# A minibinder against a fungal hydrophobic surface binding protein

The site posed a problem of mixed chemistry: a binder had to cover exposed isoleucine, leucine and valine side chains while accommodating the glutamines, serines and acidic residues around them. This largely helical surface belonged to the target, a hydrophobic surface binding protein from Leotiomycetes, possibly represented here by only one domain.

Target sequence: MVAIKNILLFVATASALTTPLAKRTAAQILTDISTIDTNVKSLTSSANAYNGGGISNALKVQQVEQTLEKSITQAGKDANATSQLTSADSTKISNAVQSLIPDIEASIKAIENKKAQFTADGVKSVVLQDFKTLQSLTDKLADRLITIGSADIKTKAKQQKATIDADFAGGIKFFST

Starting minibinder, 73 residues: SEEEKKKEKEEIIEFAKRFFKILYKEKKKAGASEEELERILELLEKFLEEAKKTDDPKEMEAILEYFMKLANQ

Here is the predicted structure of the unmutated complex.
């Protein structure tokens, strides 16, 4: 009885690890990108609502930024656990990343618009470090997605990485002065 | 709620640690004396001591702002 139960569980687990796991993991990456996009939009909203007035208000923006960092880190972990993607799944993920780009650009602009307020509240250096951390995390995620992506998507995925990297580099340059 | 207050307090403490670590690294790179670097660490320690004395996140934020201003002097 016990041996039969263990054999059935092992067979089902092995089947999930071969083909359905790879498809399930692609769906997880899509969910992770959707979560990142939600957090990017929340960061834009928090930056727009921030008008200075002390570190209490700056902390609200920082808390949302930390949640965004965690979501990018989680997406990286899930991508690292993912084997090669099909062309269909690679295209879905590339489309999700493409939709994310304008939201990232909006968030960077919203934060840049508040540079004077962040500086007056004494947290300019933290914002600068946040952009460096976000650039590093998004670069690592993008590199992994390029690696596991199908051959037909790699050129577009590299262009998407370059765009996001340049967007954060702009923010870094802006807060370095 | 008590859960929200606990989360807020943890986030304030995490931010404080990050702020003082960044300041320490910047000052060290700029050639600050060992005494100035030690003062930055002492300010963080004093903040953490004062933060333990309050359960109110708003008061904790005000205390943090005070120590951040001292660190920038």
């Amino acid at each position: 009885m016990v041996a039969i139960k263990n054999i059935l569980l092992f067979v089902a687990t092995a089947s999930a690890l071969t083909t359905p796991l790879a498809k399930r993991t692609a769906a997880q990456i899509l969910t992770d990108i959707s979560t990142i996009d939600t957090n990017v939009k929340s960061l834009t909203s928090s930056a727009n609502a921030y008008n200075g007035g002390g570190i209490s208000n700056a902390l609200k923006v920082q808390q949302v930024e930390q949640t965004l960092e965690k979501s990018i880190t989680q997406a990286g972990k899930d991508a690292n656990a993912t084997s090669q993607l099909t062309s269909a799944d690679s295209t879905k993920i590339s489309n999700a990343v493409q939709s994310l780009i304008p939201d990232i650009e909006a968030s960077i602009k919203a934060i840049e618009n508040k540079k004077a307020q962040f500086t007056a509240d004494g947290v300019k250096s933290v914002v600068l470090q946040d952009f460096k951390t976000l650039q590093s995390l998004t670069d690592k995620l993008a590199d992994r997605l390029i690696t596991i992506g199908s051959a037909d998507i790699k050129t577009k995925a590299k262009q998407q990485k370059a765009t996001i990297d340049a967007d954060f580099a702009g923010g870094i340059k802006f807060f370095s002065t | 709620s008590e859960e929200e207050k606990k989360k807020e307090k943890e986030e304030i403490i995490e931010f404080a640690k990050r702020f003082f670590k960044i300041l320490y690294k910047e000052k060290k790179k700029a050639g600050a004396s060992e005494e100035e670097l030690e003062r930055i660490l002492e300010l963080l320690e004093k903040f953490l001591e004062e933060a333990k004395k309050t359960d109110d996140p708003k008061e904790m934020e005000a205390i943090l702002e005070y120590f951040m201003k001292l660190a920038n002097q």

All structures and binding outcomes described here were computed, and none was measured.

In the starting model, binder helix 1 set F15 against target L59, Q62, V123 and V126. On the same helix, E11 lay against target Q63, R18 hydrogen bonded to target Q66, and I22 met target V126 and Q129. From binder helix 3, L64, E65 and M68 gathered around target I55, while E61 hydrogen bonded to target S56. Each trial mutated the baseline, meaning the best design up to that point.

## Helix 1 and the target's glutamines

In trial 1, the verdict on R to L at position 18 was reduced predicted binding. Binder R18 had rested against target Q66 and hydrogen bonded to it, whereas the leucine variant could not be placed reliably. Leucine has no side-chain donor, so the loss of polar contact was a plausible cause. The starting design remained the baseline.

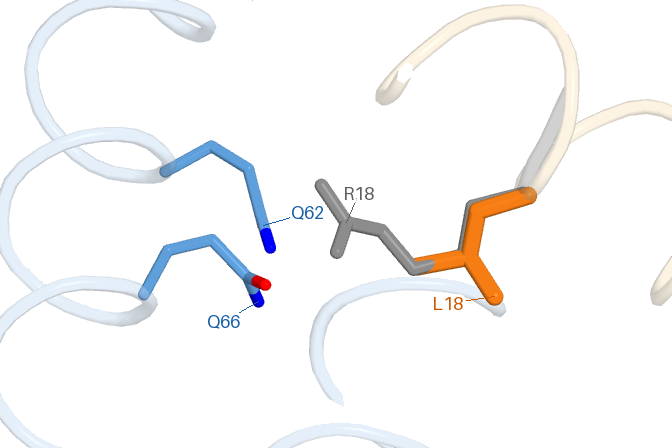
R to L at position 18, overlaid on the earlier pose, with the old side chain gray, the new one orange and target Q62 and Q66 blue. The close-ups each come from a single predicted structure, whose polar contacts are dashed; the discussion ignores those that don't recur across predictions.

Trial 2 introduced F to I at position 15, and predicted affinity decreased relative to the baseline. The phenyl ring had spanned target L59, Q62, V123 and V126, but isoleucine made no lasting contact. The binder shifted, and its E61 lost target S56. A smaller, branched side chain probably could not cover the same surface, and F15 was retained.

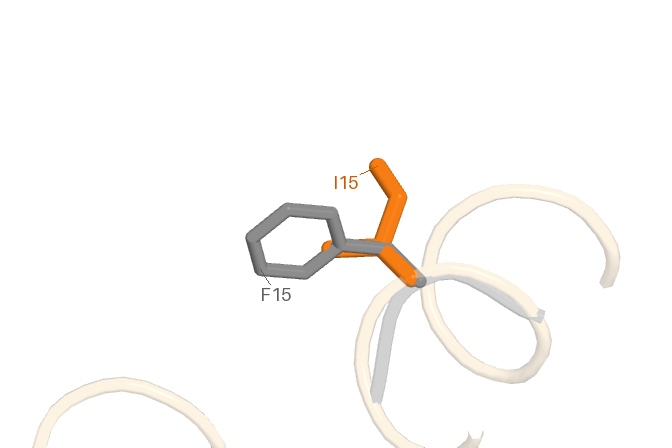
F to I at position 15, with the old binder overlaid on the new pose and no target residue near enough to draw.

In trial 3, the thing to know about R to F at position 18 was that it greatly weakened the predicted interaction. Phenylalanine could not reproduce arginine's hydrogen bond to target Q66, and the binder's placement became uncertain. Together with the leucine result, this suggested that hydrophobic bulk was a poor substitute for a long, charged donor. R18 stayed.

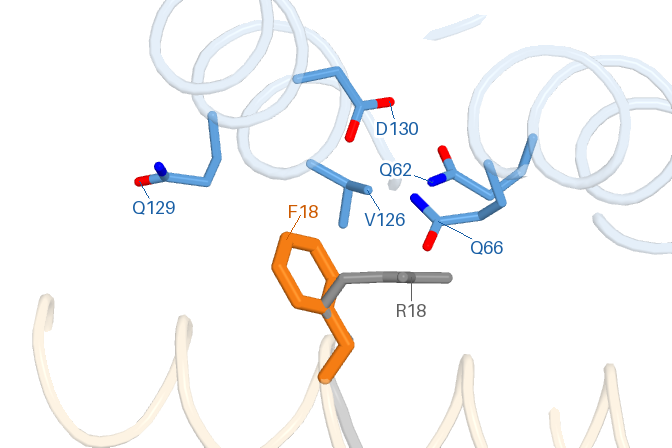
R to F at position 18, overlaid on the earlier pose, with target Q62, Q66, V126, Q129 and D130.

When E to K at position 11 went ahead in trial 4, the baseline was outperformed in predicted binding. Glutamate had simply lain against target Q63. Lysine kept that contact, reached target Q66, with a hydrogen bond involving backbone, and hydrogen bonded to target T67. Binder E26 also gained a hydrogen bond to target S125. Lysine's length and terminal donor appeared to suit this polar edge, and the variant became the baseline.

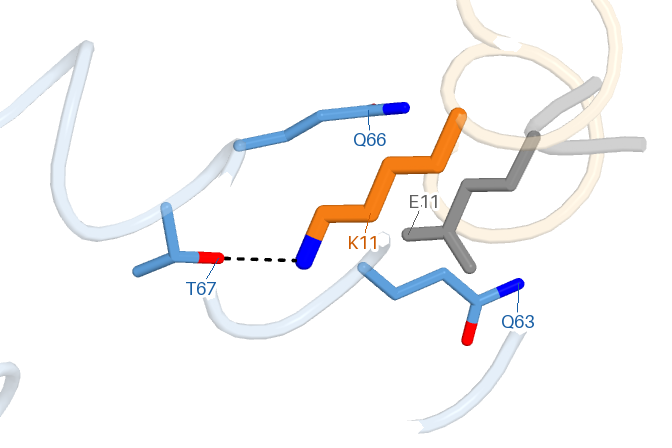
E to K at position 11, with target Q63, Q66 and T67.

## Around target I55 and V126

Once the binder underwent E to W at position 65 in trial 5, its complex was predicted to form far less readily. Binder E65 had leaned on target I55, but with tryptophan no dependable arrangement emerged. Although the neighbour was hydrophobic, the rigid indole may have been too bulky, or glutamate's polar tip may have mattered. The mutation was dropped.

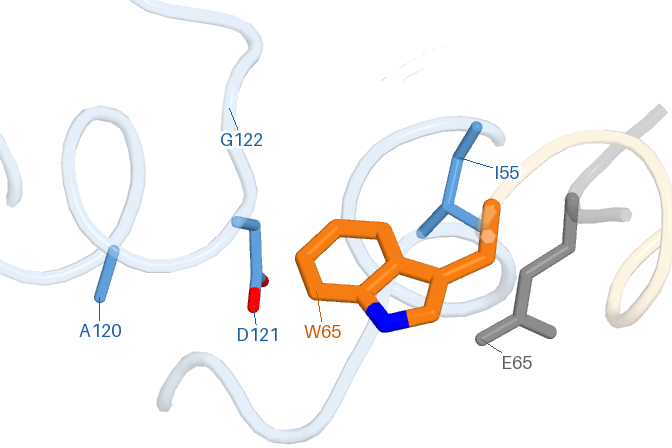
E to W at binder position 65, with target I55, A120, D121 and G122.

In trial 6, I to M at position 22 seemed to diminish predicted affinity sharply. Binder I22 had fitted against target S125, V126 and Q129, while the methionine variant had no trustworthy placement. Both residues are nonpolar, which pointed to shape: a compact, branched side chain probably fitted better than a long, flexible one. I22 was kept.

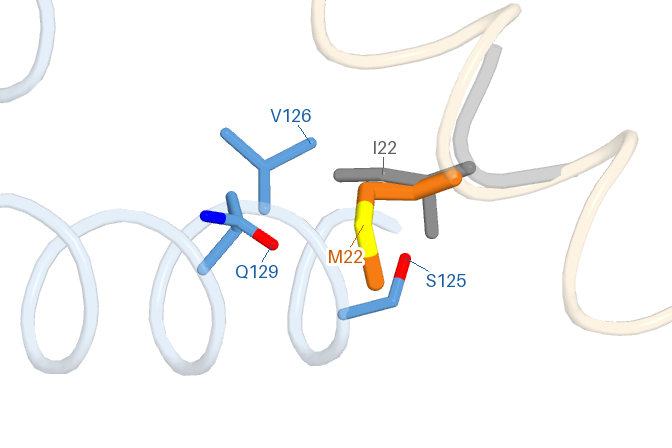
I to M at position 22, with target S125, V126 and Q129.

The verdict on trial 7, F to L at position 19, was greatly reduced predicted binding. Binder F19 had contacted target V126, and with leucine the model could not settle on a complex. The larger ring may have filled space at the interface or supported neighbouring binder side chains. The baseline stood.

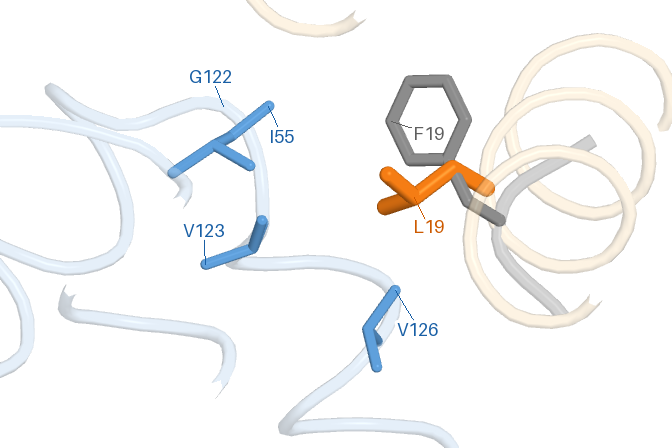
F to L at position 19, with target I55, G122, V123 and V126.

## The middle of helix 1 and its polar neighbours

Trial 8 combined E to H at position 8, E to N at position 14 and F to P at position 15, and predicted affinity fell far below the baseline. Binder E8 had grazed target Q63, E14 had met target Q66, and F15 had covered the patch around target L59 and V126. The binder adopted another pose, in which none of the replacements held a contact. Proline removes the ring and tends to break helices, making it a likely but unisolated cause. All three mutations were discarded.

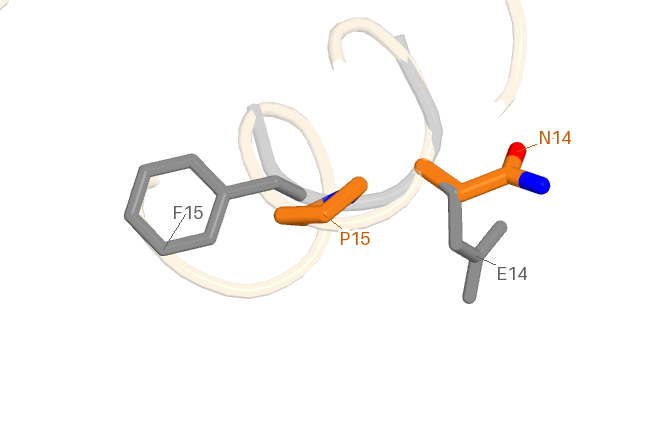
F to P at position 15 and E to N at position 14, with the old binder overlaid on the new pose and no target residue within drawing range.

In trial 9, I to A at position 13, R to Y at position 18 and F to W at position 19 together weakened the predicted interaction. Binder position 13 had no persistent target contact before or after. In this baseline, binder R18 formed salt bridges with target E65, E69 and D130, and binder F19 touched target V126. Neither replacement stayed engaged, and the binder docked differently. Lost charge, added bulk or altered internal packing could each have contributed, and the set was not kept.

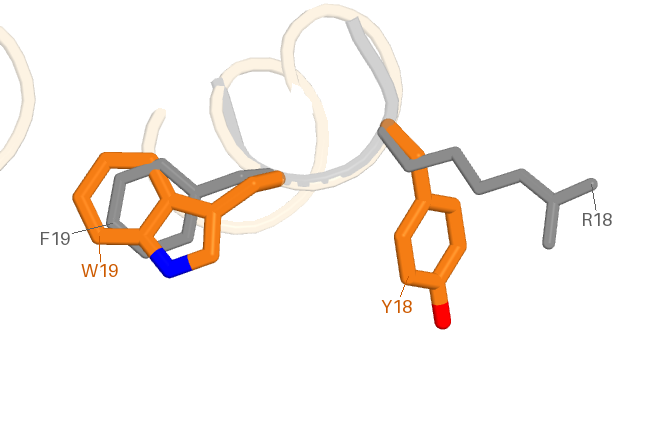
R to Y at position 18 and F to W at position 19, with the old binder overlaid on the new pose and no target residue close enough to show.

With R to E at position 18 in trial 10, the baseline remained the better predicted binder. The salt bridges to target E65, E69 and D130 disappeared, the pose changed, and glutamate found no regular partner. Repulsion from those acids was a reasonable inference, consistent with the neutral replacements also faring worse than arginine.

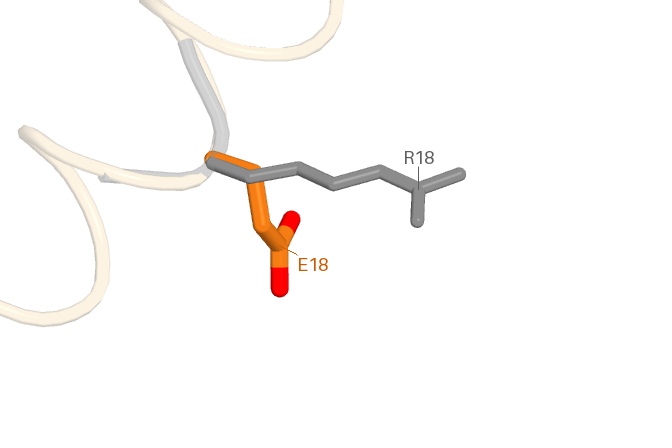
R to E at position 18, with the old binder overlaid on the new pose and no target residue near enough to draw.

## The surfaces facing target S125, V126 and I55

After L to I at position 23 in trial 11, the complex was predicted to form far more readily. Leucine had made no consistent target contact, and isoleucine only brushed target S125. Elsewhere, binder R18 gained a hydrogen bond to target Q62 and contact with Q66, while binder E14 left target Q66 and binder F15 left target V123. These small exchanges did not explain so large a gain, though the different branching may have adjusted how helix 1 sat. I23 joined K11 in the baseline.

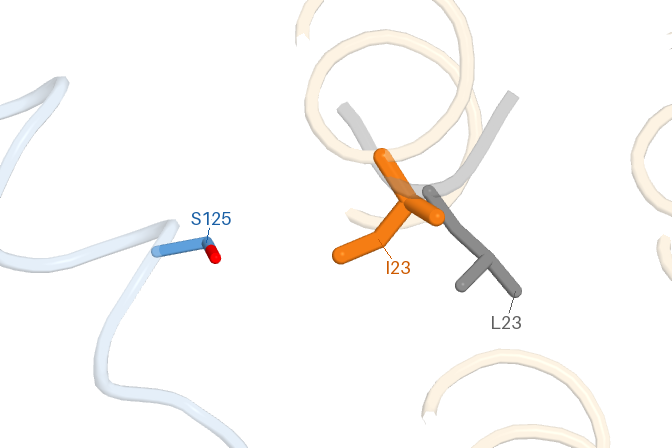
L to I at position 23, with target S125.

In trial 12, F to V at position 19 appeared to cut predicted affinity severely. Valine still touched target V126, as the ring had, but binder F15 lost that same residue, binder R18 lost target Q66, and binder E26 lost its hydrogen bond to target S125. As with leucine, a smaller side chain may have left the surrounding interface poorly supported. F19 was retained.

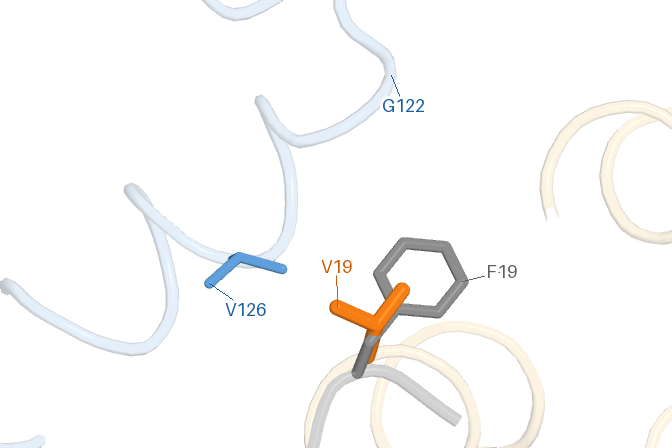
F to V at position 19, with target G122 and V126.

For trial 13, the verdict on I to S at position 23, K to Q at position 58 and E to L at position 65 was much poorer predicted binding. The light touches of binder I23 on target S125 and binder K58 on target S56 vanished, while binder L65 kept glutamate's contact with target I55. Binder F15 gained target I55 and V123, and binder E61 bonded to the backbone of target S56, but the bond from binder E26 to target S125 broke. Serine may have undone the benefit of I23, though its share could not be separated. The baseline was unchanged.

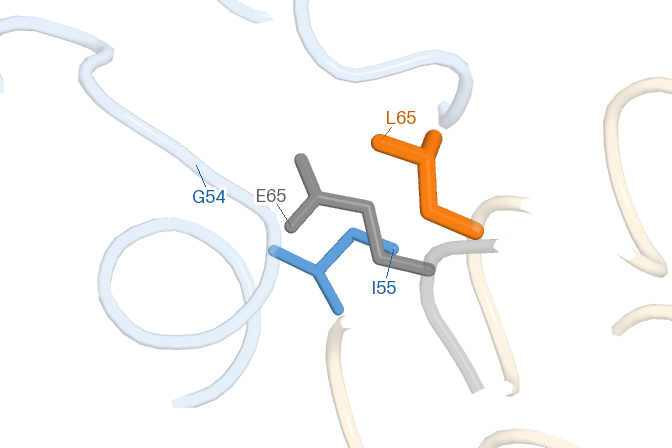
E to L at binder position 65, with target G54 and I55.

## Along the contact face of helix 1

Trial 14 made R to Y at position 18 alone, and predicted affinity dropped steeply relative to the baseline. Arginine had hydrogen bonded to target Q62, lain against Q66 and formed a salt bridge with D130. Tyrosine instead touched target V126 and hydrogen bonded to D130. Binder F15 lost target V126, and binder E26 and E61 lost their bonds to target S125 and S56, respectively. A neutral donor apparently could not replace arginine's charge and flexible reach, so R18 stayed.

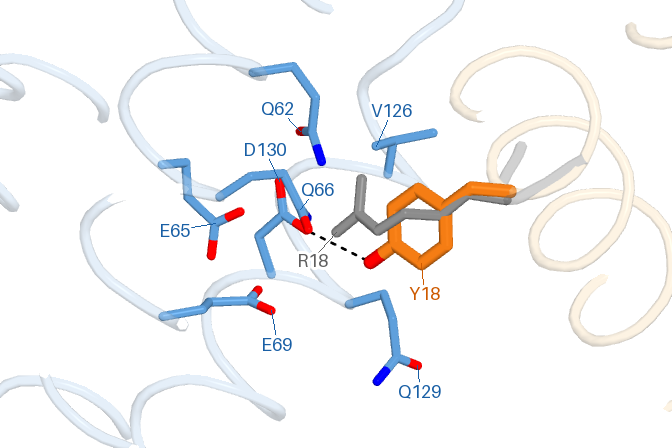
R to Y at position 18, with target Q62, E65, Q66, E69, V126, Q129 and D130.

The main point about trial 15, I to V at position 22, I to V at position 40 and M to E at position 60, was that it greatly weakened the modelled interaction. The pose shifted, and binder V22 kept none of isoleucine's contacts with target S125, V126 and Q129. Binder positions 40 and 60, in helices 2 and 3, held no target contact in either design. The shorter side chain at 22 or a disturbed binder fold could have been responsible. None was carried forward.

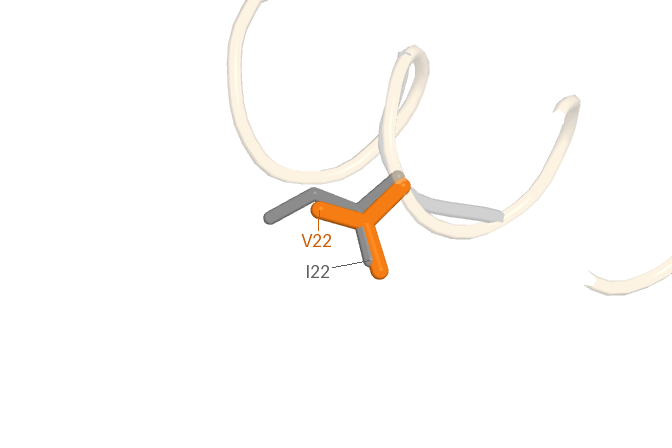
I to V at position 22, with the old binder overlaid on the new pose and no target residue within drawing range.

When K to G at position 11 went ahead in trial 16, the baseline stayed the better predicted binder. Lysine's contact with target Q63 gave way to a backbone hydrogen bond with target Q66. Binder E8, E14 and F15 gained interactions with target Q63, Q66 and I55, respectively, but binder R18 lost target Q62 and Q66, and binder L64 lost target I55. Glycine offers no reach and may also have loosened the helix.

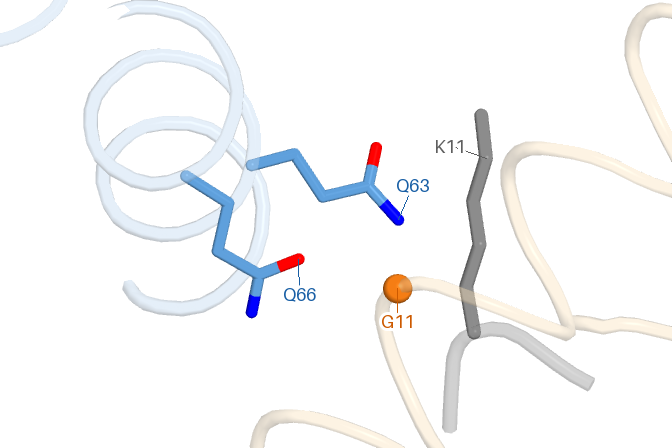
K to G at position 11, with target Q63 and Q66.

## Helix 3 beside target I55 and S56

Once the binder underwent M to H at position 68 in trial 17, the complex was expected to form much less readily. Histidine preserved methionine's contact with target I55, added G122 and hydrogen bonded to the backbone of target D121. However, binder F15 lost target V126, and binder E61 lost its bond to target S56. The polar ring seemed to gain local contacts at the expense of the wider fit, and M68 was kept.

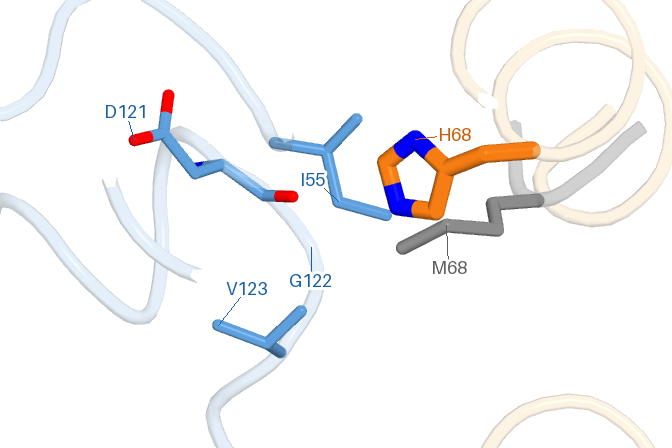
M to H at position 68, with target I55, D121, G122 and V123.

In trial 18, K to N at position 25, L to Y at position 44 and E to I at position 61 seemed to enhance predicted affinity. Binder positions 25 and 44 had no sustained target contact before or after. Binder E61 had hydrogen bonded to target S56 and rested against S56 and L59, whereas isoleucine only skimmed target I55 and S56. Meanwhile, binder F15 regained target V123, and binder E65 gained a hydrogen bond to the backbone of target I55. The helices may have seated better, but no single mutation could be credited. All three were carried forward.

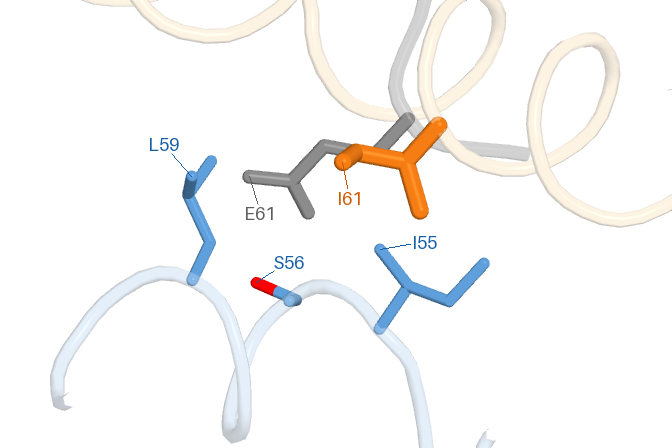
E to I at position 61, with target I55, S56 and L59.

## The whole interface

The trial 18 design was the best overall, carrying K11, I23, N25, Y44 and I61. Its interface was modelled with confidence, and its predicted binding was far better than that of the starting design.

Final sequence: SEEEKKKEKEKIIEFAKRFFKIIYNEKKKAGASEEELERILELYEKFLEEAKKTDDPKEMIAILEYFMKLANQ

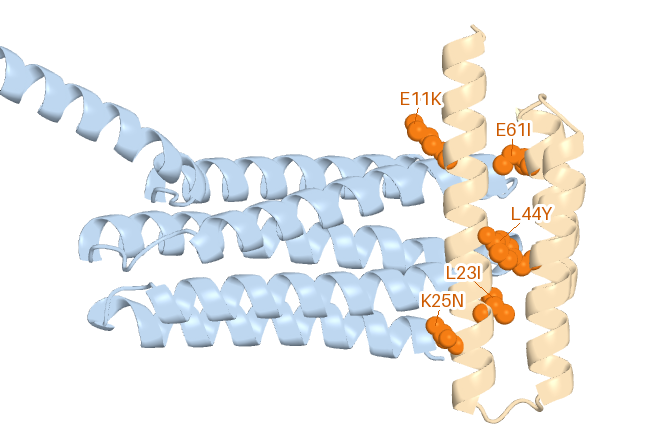
The final complex, with the target pale blue, the binder pale orange and side chains that differ from the start as orange spheres.

The predictions favored a closely fitted hydrophobic centre on binder helix 1: a phenyl ring at 15 across target L59, Q62, V123 and V126, another at 19 against target V126, and isoleucine at 22 against target S125, V126 and Q129. Isoleucine was strongly preferred to leucine at binder position 23, despite little direct contact. On helix 3, flexible M68 and E65 covered target I55, with the glutamate also bonding to its backbone.

Around that centre, the predictions favored long, positive side chains, with binder K11 beside target Q63 and binder R18 beside target Q66, although arginine's salt bridges varied between models and were not seen in the final one. Polar binder residues E26 and N72 supplied hydrogen bonds to target S125 and the backbone of target G122, respectively.

The changes to avoid on the binder, by these predictions, were neutral or acidic replacements at 18, smaller aliphatic residues at 15 or 19, methionine at 22, glycine at 11, tryptophan at 65 and histidine at 68. Neither added hydrophobicity nor a new hydrogen bond was enough by itself, and the favored designs kept F15 and I22 seated on target V126.